# Side-chain edits in a nanobody modelled against glycine cleavage system H protein

The target was the glycine cleavage system H protein from Actinomycetota.

Target sequence: MNIPEDLMYSADHQWIRVEEDGVIRIGVTDYAQDALGEVVFVDLPEIDLEIEKGNMLGEVESSKSVSEISAPMSGKIIEINDDLEVYPMKINEDPYGEGWICLMRTDGSNPIDVLLDADSYRLILEG

Starting nanobody, numbered sequentially along the chain: QVQLVESGGGMVQPGGSLRLSCAASGFTFRHYGMSWVRRAPGKGPEWVSVINSRGTTTSYADSVEGRFTISRDNAKNTLYLQMNSLKPEDTALYYCARRKRGVGLGSFYWGQGTQVTVSS

Predicted starting complex, target first:
């Protein structure tokens, strides 16, 4: 199970890469894609959507289940990975790279205050 | 209200070409991936092609790959299908489709379709 040390995480099995200018990149973890199984559709958020932490920003549908993608922080969606509209299985194949879902400009909250580091996330997976 | 209006169909000889268009309105076209779907008489729907919202990534059914090209013009809210080297088996009603968000798999908005007939 791959858990890159340079990312941050949520308890809902999302990874977050902190980028410049208050922007975060969001995707689902290797654990999440494995638990979902083969992804067949991704319901991406609208660009310019303003959303509060914990509310649904999209969905991932697999052959086994449908799972919500919750906003890990409050902010505004500024970009989506529209390649997933054609190749949703990138979530399975490369969850930390080509399987990214969206970019959010946060509302000023510090990611360190609301997100987990890799060690803390690993503890959640271990129980 | 989402509206999709297909045009450009007609009769053509085998080996000929046609270009289909789909005029989209009632939604922000540039934010959605789009598809072409066809239905031959007495048959179920067959996916033809899909294009992402920016128009940079495409995919095709094996039966049309190399012959058909999907494209879009986001400034004109228009989706296209260039069909070359047409065969009798391409005869079908062709639909432009956009996925409905928040409603399980297989839910799409459809146009009325445009008829393509390839006959010799």
């Amino acid at each position: 199970m791959n858990i890159p040390e340079d990312l941050m995480y949520s308890a809902d099995h999302q990874w977050i890469r902190v980028e410049e200018d208050g922007v975060i990149r969001i995707g689902v973890t290797d654990y999440a894609q494995d638990a979902l199984g083969e992804v067949v559709f991704v319901d991406l958020p609208e660009i310019d959507l303003e959303i509060e932490k914990g509310n649904m920003l999209g969905e991932v549908e697999s052959s086994k289940s449908v799972s919500e993608i919750s906003a890990p922080m409050s902010g505004k969606i500024i970009e989506i990975n529209d390649d997933l509209e054609v190749y949703p299985m990138k979530i399975n194949e490369d969850p930390y790279g080509e399987g990214w879902i969206c970019l959010m400009r946060t509302d000023g909250s510090n990611p360190i205050d609301v997100l987990l580091d890799a060690d803390s996330y690993r503890l959640i997976l271990e129980g | 209200q989402v509206q999709l209006v297909e045009s450009g169909g007609g009769m053509v000889q085998p080996g000929g070409s046609l270009r289909l268009s789909c005029a989209a309105s009632g939604f922000t076209f540039r934010h959605y991936g789009m598809s072409w779907v066809r239905r031959a008489p007495g048959k179920g729907p067959e996916w033809v092609s899909v294009i992402n919202s920016r128009g940079t990534t495409t995919s095709y059914a094996d039966s049309v790959e190399g012959r058909f090209t999907i494209s879009r013009d986001n400034a004109k809210n228009t989706l296209y299908l260039q069909m070359n080297s047409l065969k009798p088996e391409d005869t079908a009603l062709y639909y432009c489709a956009r996925r409905k968000r928040g409603v399980g798999l297989g839910s799409f908005y459809w146009g009325q379709g445009t008829q393509v007939t390839v006959s010799s």

All structures and effects on binding described here were computed, and none was measured experimentally.

## 1. Arg99 to Trp and Arg101 to Lys

Editing Arg99 to Trp and Arg101 to Lys, both in the binder's CDR3, was predicted to be neutral. Trp99 preserved the contact with target Phe41, while Lys101 lay against target Glu46 and hydrogen-bonded to the backbone of target Pro45. The salt bridges to target Asp43 and Glu46 disappeared, as did that between binder Arg54 and target Glu79. The new contacts may have offset these losses. The starting sequence remained the running best.

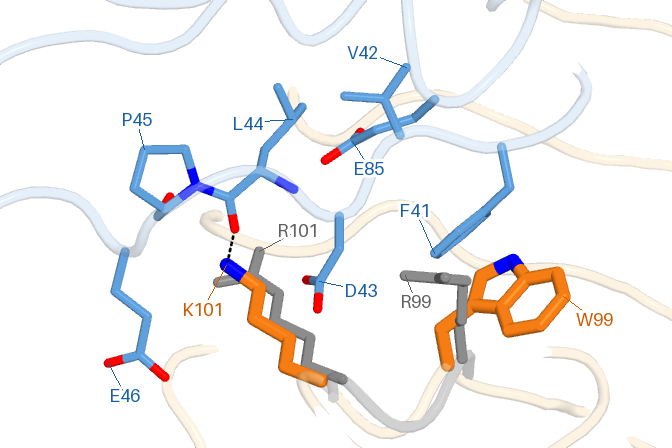
Arg99 to Trp and Arg101 to Lys near target Phe41, Asp43, Pro45 and Glu46, with old side chains in gray, new ones in orange and target residues in blue. Only one of the repeated predictions is pictured each time, with dashes for its possible hydrogen bonds; some don't hold up in repeat predictions, and the text doesn't count them.

## 2. Gly33 to Pro

The CDR1 edit Gly33 to Pro was predicted to be beneficial. Glycine had offered target Glu85 a backbone hydrogen bond, whereas proline rested against that residue. Binder Asn52 exchanged its hydrogen bond to target Asp83 for one to the backbone of Asp82, and binder Tyr32 and Arg101 lost theirs to target Glu46 and Leu44, respectively. Added packing and a stiffer loop plausibly outweighed the lost bonds. This design became the running best.

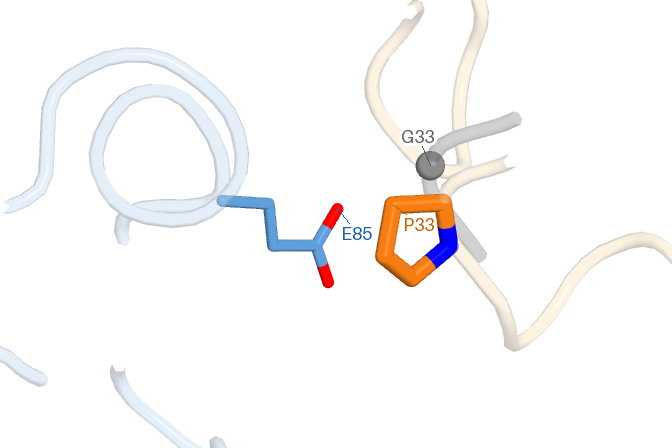
Gly33 to Pro beside target Glu85.

## 3. Ser53 to Trp

In CDR2, Ser53 to Trp had a strongly negative predicted effect. Serine had hydrogen-bonded to target Asp82 and Glu85, and with tryptophan the binder could not be placed reliably. A broad, rigid indole ring may fit poorly among these acidic side chains. Ser53 was retained.

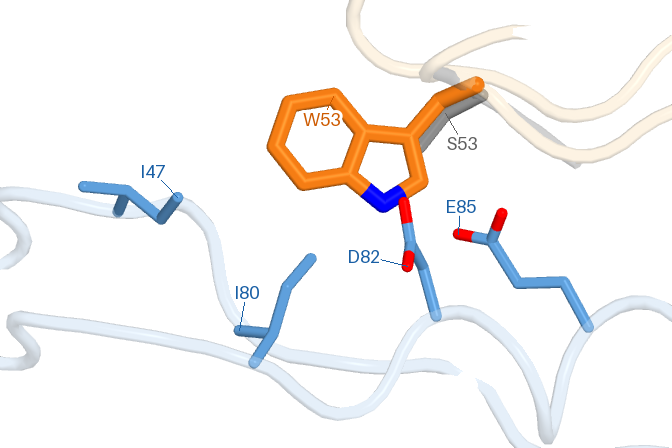
Ser53 to Trp, overlaid on the earlier pose, with target Ile47, Ile80, Asp82 and Glu85.

## 4. Asn52 to Ser and Thr58 to Ala

Together, the CDR2 edits Asn52 to Ser and Thr58 to Ala were predicted to be neutral. Ser52 still hydrogen-bonded to target Asp82 but lost the bond to its backbone, while binder Thr56 gained a possibly compensating bond to the same aspartate. Ala58 only grazed target Val86 and Tyr87, without the former backbone hydrogen bond to Tyr87. The running best was unchanged.

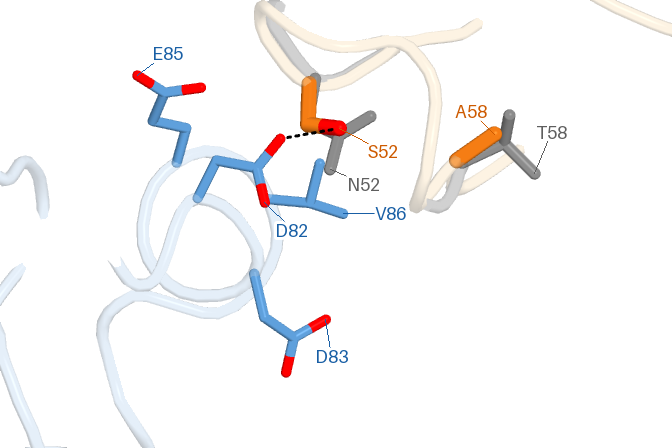
Asn52 to Ser and Thr58 to Ala, with target Asp82, Asp83, Glu85 and Val86.

## 5. Asn52 to Ser

On its own, Asn52 to Ser was also predicted to be neutral and was not kept. The hydrogen bonds around target Asp82 rearranged as before, and binder Arg54 gained contact with target Ile47. Comparison with design 4 suggested that alanine at binder position 58 had made little difference.

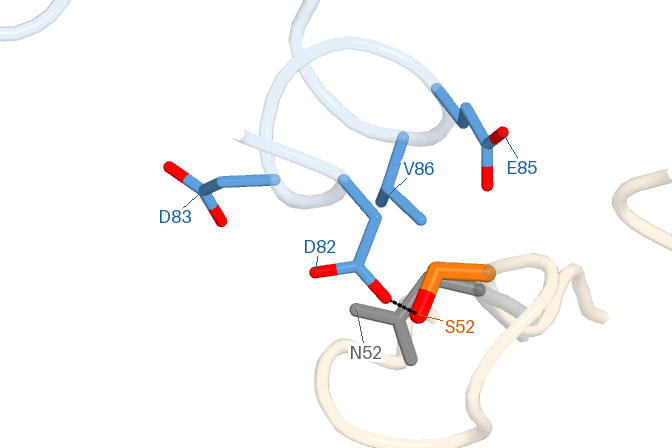
Asn52 to Ser near target Asp82, Asp83, Glu85 and Val86.

## 6. Pro33 to Tyr and Ser53 to Gln

Combining Pro33 to Tyr in CDR1 with Ser53 to Gln in CDR2 was predicted to be severely deleterious. Both replaced residues had contacted target Glu85, and the new design yielded no dependable model of the complex. The fit around that glutamate may have been disrupted, although neither edit could be blamed individually. Both were discarded.

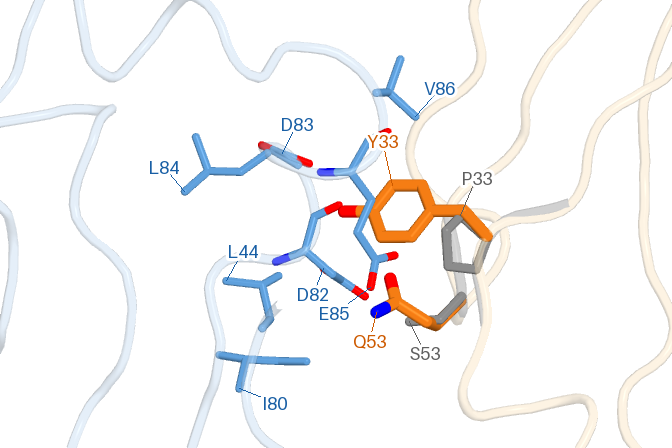
Pro33 to Tyr and Ser53 to Gln, superposed on the earlier pose, with target residues including Leu44, Ile80, Asp82 and Glu85.

## 7. Thr58 to Met

The predicted effect of Thr58 to Met in CDR2 was negligible. Methionine maintained the hydrogen bond to target Tyr87, which came from the binder's backbone and so presumably depended little on the side chain. The running best kept threonine.

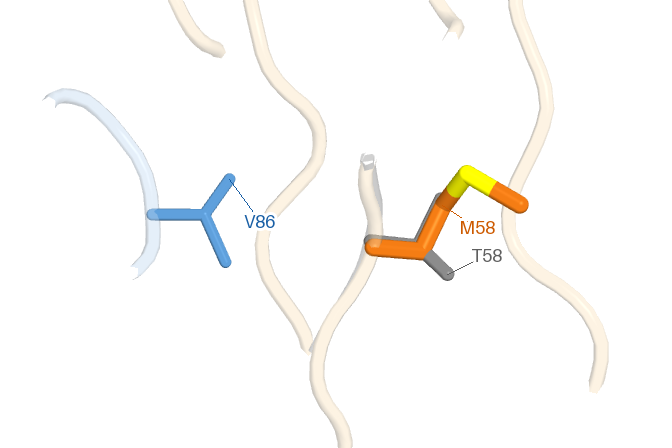
Thr58 to Met beside target Val86.

## 8. Asn52 to Leu and Leu105 to Lys

A design carrying Asn52 to Leu in CDR2 and Leu105 to Lys in CDR3 was predicted to be strongly deleterious and was dropped. No trustworthy binding arrangement emerged. A leucine side chain cannot reproduce asparagine's hydrogen bonding to target Asp82, which offered one explanation. However, Leu105 had lain against target Glu61, and its replacement could also have contributed.

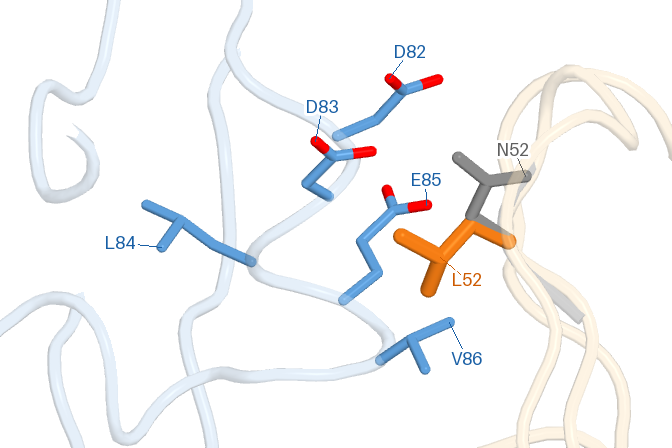
Asn52 to Leu, overlaid on the earlier pose, with target residues Asp82 through Val86.

## 9. Asn52 to Ser and Gly104 to Arg

Pairing Asn52 to Ser with the CDR3 edit Gly104 to Arg gave a neutral prediction. Binder Ser52 and Thr56 again hydrogen-bonded to target Asp82. Gly104 had made no consistent contact, and arginine only brushed target Glu61 and Lys64, so its charge apparently found no firm partner. Neither edit was carried forward.

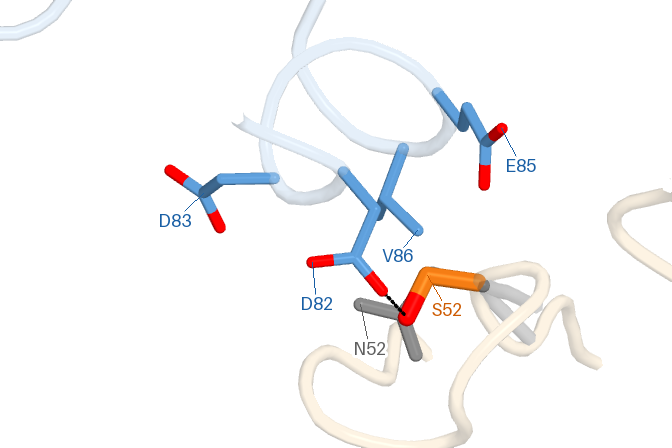
The Asn52 to Ser edit, with target Asp82, Asp83, Glu85 and Val86.

## 10. Ser59 to Lys

Ser59 to Lys, at the end of CDR2, was predicted to be neutral. The longer side chain reached target Val86 as well as Tyr87, which serine had already touched. It formed no salt bridge, and the extra packing seemed to add little. Ser59 stayed in place.

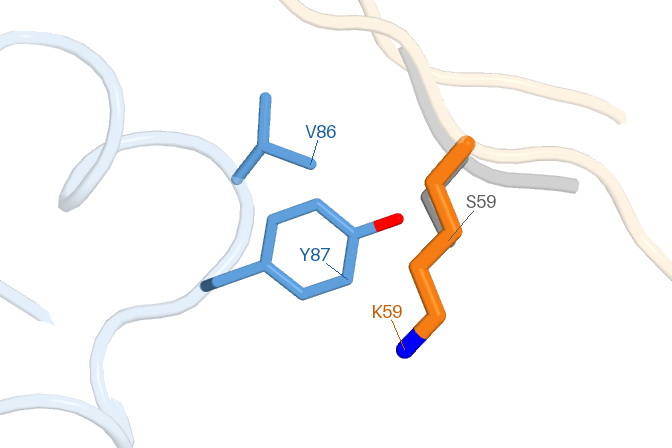
Ser59 to Lys beside target Val86 and Tyr87.

## 11. Val50 to Tyr and Arg54 to Ile

For Val50 to Tyr with Arg54 to Ile, both in CDR2, the predicted effect was large and negative. Val50 had rested on target Val86, while Arg54 had formed salt bridges with target Glu79 and Asp82 and a hydrogen bond to the backbone of Ile80. The edited binder's position was too uncertain to interpret. Crowding by tyrosine, loss of charge pairing, or both could have been responsible, and the design was set aside.

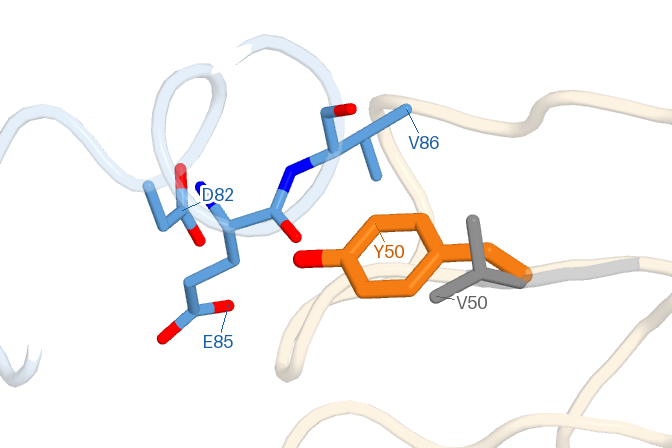
Val50 to Tyr, superposed on the earlier pose, with target Asp82, Glu85 and Val86.

## 12. Thr56 to Arg and Arg99 to Thr

Thr56 to Arg in CDR2 and Arg99 to Thr in CDR3 were jointly predicted to be deleterious. Neither new residue engaged the target consistently. Thr56 had been peripheral, but Arg99 had contacted target Phe41 and paired with Glu61, and binder Arg101 now also lost its hold on target Asp43. Weakened CDR3 anchoring was therefore a plausible cause, though the edits were not separated. The running best stood.

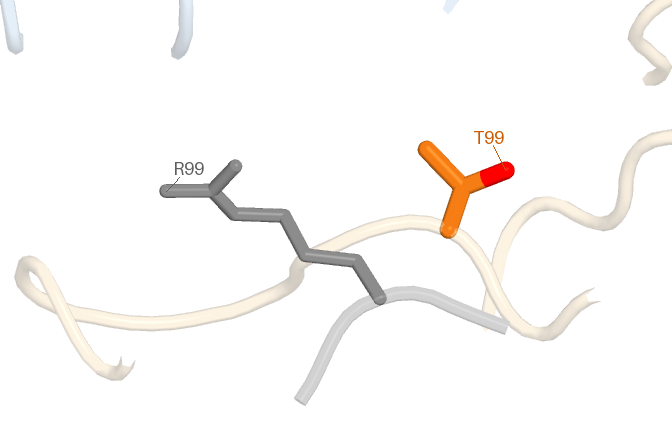
Arg99 to Thr, with the old binder overlaid on the new pose and no target residue near enough to draw.

## 13. Arg101 to Lys and Gly106 to Tyr

The CDR3 edits Arg101 to Lys and Gly106 to Tyr had no appreciable predicted effect. Lysine preserved both the packing and the salt bridge with target Asp43, suggesting that either cation could serve there. Tyr106 found no lasting partner where glycine had skimmed target Glu61, and binder Leu105 gained contact with target Val40. The pair was not adopted.

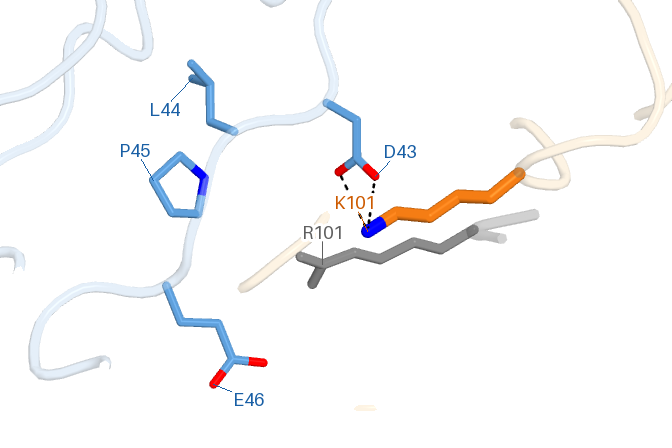
Arg101 to Lys near target Asp43, Leu44, Pro45 and Glu46.

## 14. His31 to Asn

Editing His31 to Asn in CDR1 was predicted to be neutral. Asparagine kept the contact with target Glu46 and added a hydrogen bond to it. Such a bond may bring little net gain when both partners must give up bonds to water. His31 was retained.

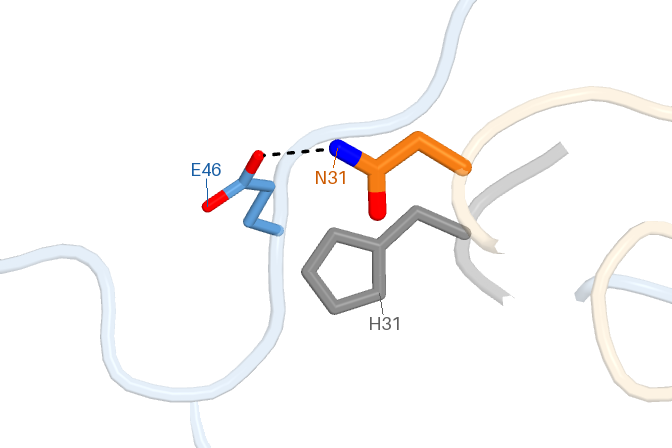
His31 to Asn beside target Glu46.

## 15. Arg54 to His and Thr58 to Trp

With Arg54 to His and Thr58 to Trp in CDR2, the predicted effect was negative. His54 hydrogen-bonded to target Asp82 but lacked arginine's salt bridges and its bond to the backbone of target Ile80. Binder Asn52 also lost its bond to the Asp82 backbone. Because Trp58 kept the backbone bond to target Tyr87, the shorter, mostly uncharged histidine seemed the likelier cause, though it was not tested alone. Both edits were rejected.

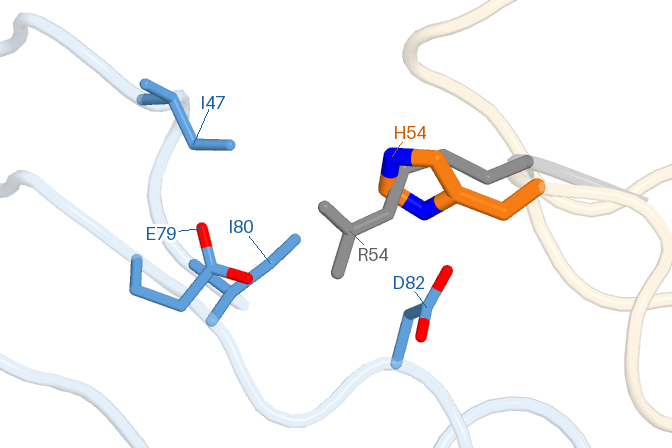
Arg54 to His, with target Ile47, Glu79, Ile80 and Asp82.

## 16. Arg54 to Thr and Thr56 to Ile

Another CDR2 pair, Arg54 to Thr and Thr56 to Ile, was predicted to be deleterious and was not kept. Thr54 hydrogen-bonded to target Asp82 but no longer engaged Glu79 or Ile80, and Ile56 lost threonine's marginal contact with the target. Every design lacking Arg54 had now fared worse, which pointed to a need for its reach and charge, although each had carried a second edit.

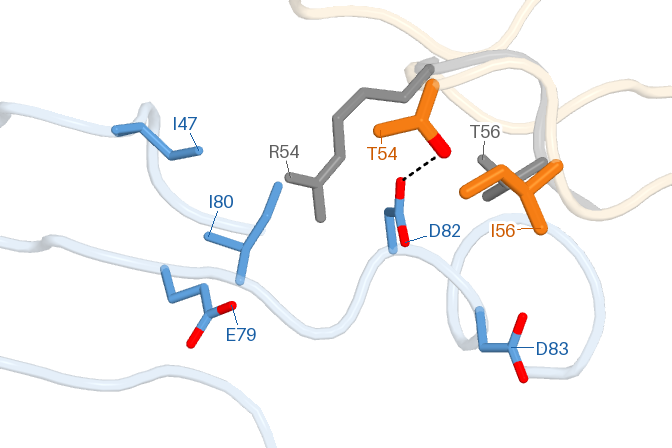
Arg54 to Thr and Thr56 to Ile near target Ile47, Glu79, Ile80, Asp82 and Asp83.

## 17. Asn52 to Arg and Arg101 to Lys

Asn52 to Arg in CDR2, accompanied by Arg101 to Lys in CDR3, had a strongly negative predicted effect. The complex could not be modelled with confidence. Since Lys101 had been tolerated in designs 1 and 13, suspicion fell on Arg52. Despite its complementary charge, it may have been too large for the space asparagine occupied beside target Asp82 and Glu85. The running best did not change.

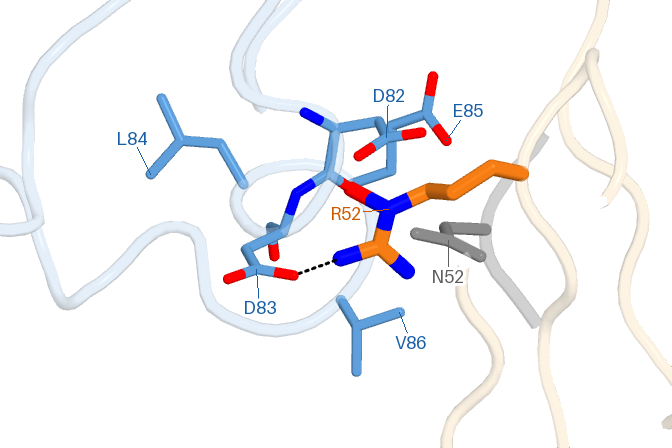
Asn52 to Arg, overlaid on the earlier pose, with target residues Asp82 through Val86.

## 18. Ser53 to Arg and Thr58 to Ala

The CDR2 edits Ser53 to Arg and Thr58 to Ala were predicted to be strongly beneficial. Arg53 kept serine's backbone hydrogen bond to target Glu85 and, in place of the hydroxyl's bonds, formed a salt bridge with that glutamate. It also lay along target Ile80, Asp82 and Glu85 and hydrogen-bonded to the backbone of target Leu44 and Pro45. Unlike tryptophan, a flexible chain with a charged tip could apparently span both stretches of the target. Ala58 made only glancing contact with target Val86 and Tyr87 and had seemed neutral from designs 4 and 5, so the gain probably arose from Arg53. Both edits entered the running best.

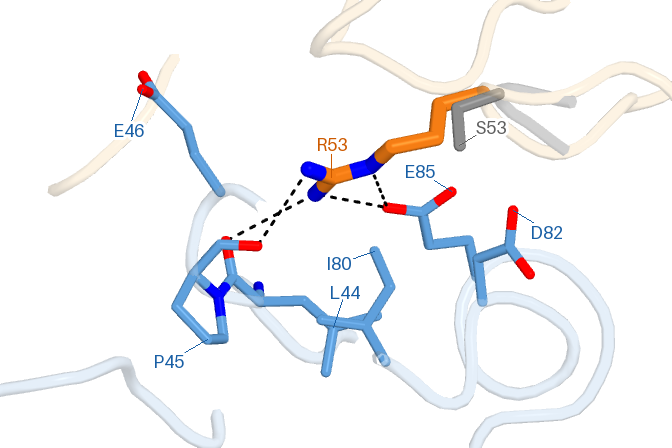
Ser53 to Arg among target Leu44, Pro45, Glu46, Ile80, Asp82 and Glu85.

## The final design and the target's preferences

Design 18 was the best overall. It carried Gly33 to Pro, Ser53 to Arg and Thr58 to Ala, had a confidently modelled interface, and was predicted to bind far better than the starting nanobody.

Final sequence: QVQLVESGGGMVQPGGSLRLSCAASGFTFRHYPMSWVRRAPGKGPEWVSVINRRGTTASYADSVEGRFTISRDNAKNTLYLQMNSLKPEDTALYYCARRKRGVGLGSFYWGQGTQVTVSS

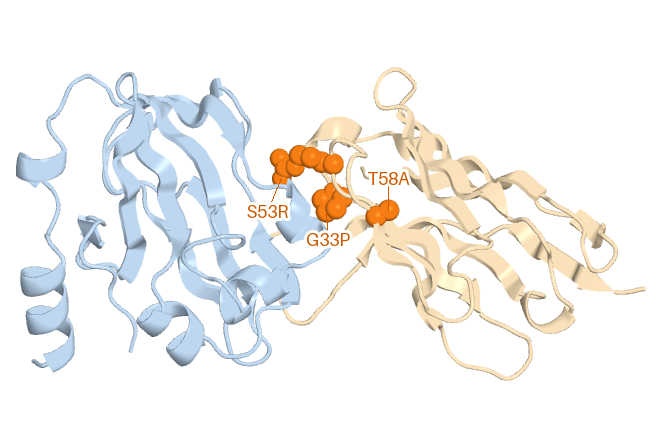
The final complex, with the target in pale blue, the binder in pale orange and the side chains that differ from the start as orange spheres.

The predictions favored long, positively charged side chains at particular places on this acidic surface. In the binder's CDR2, Arg53 linked target Glu85 to the backbone of Leu44 and Pro45, while Arg54 paired with target Glu79 and Asp82. In CDR3, position 101 could pair with target Asp43 as either arginine or lysine, and position 99 appeared to need a side chain large enough to reach target Phe41. Positive charge added at binder positions 59 and 104 brought no predicted gain.

Around these anchors, the models favored compact binder residues: proline at 33 against target Glu85, and asparagine or serine at 52 to hydrogen-bond with target Asp82. Binder Val50, Thr57 and Ser59 covered target Val86 and Tyr87, while positions 31, 58 and 59 tolerated change. The clearest thing to avoid was tryptophan at 53. On the weaker evidence of paired edits, the predictions also disfavored leucine or arginine at 52, tyrosine at 50, Tyr33 with Gln53, Arg56 with Thr99, and every tested replacement of Arg54.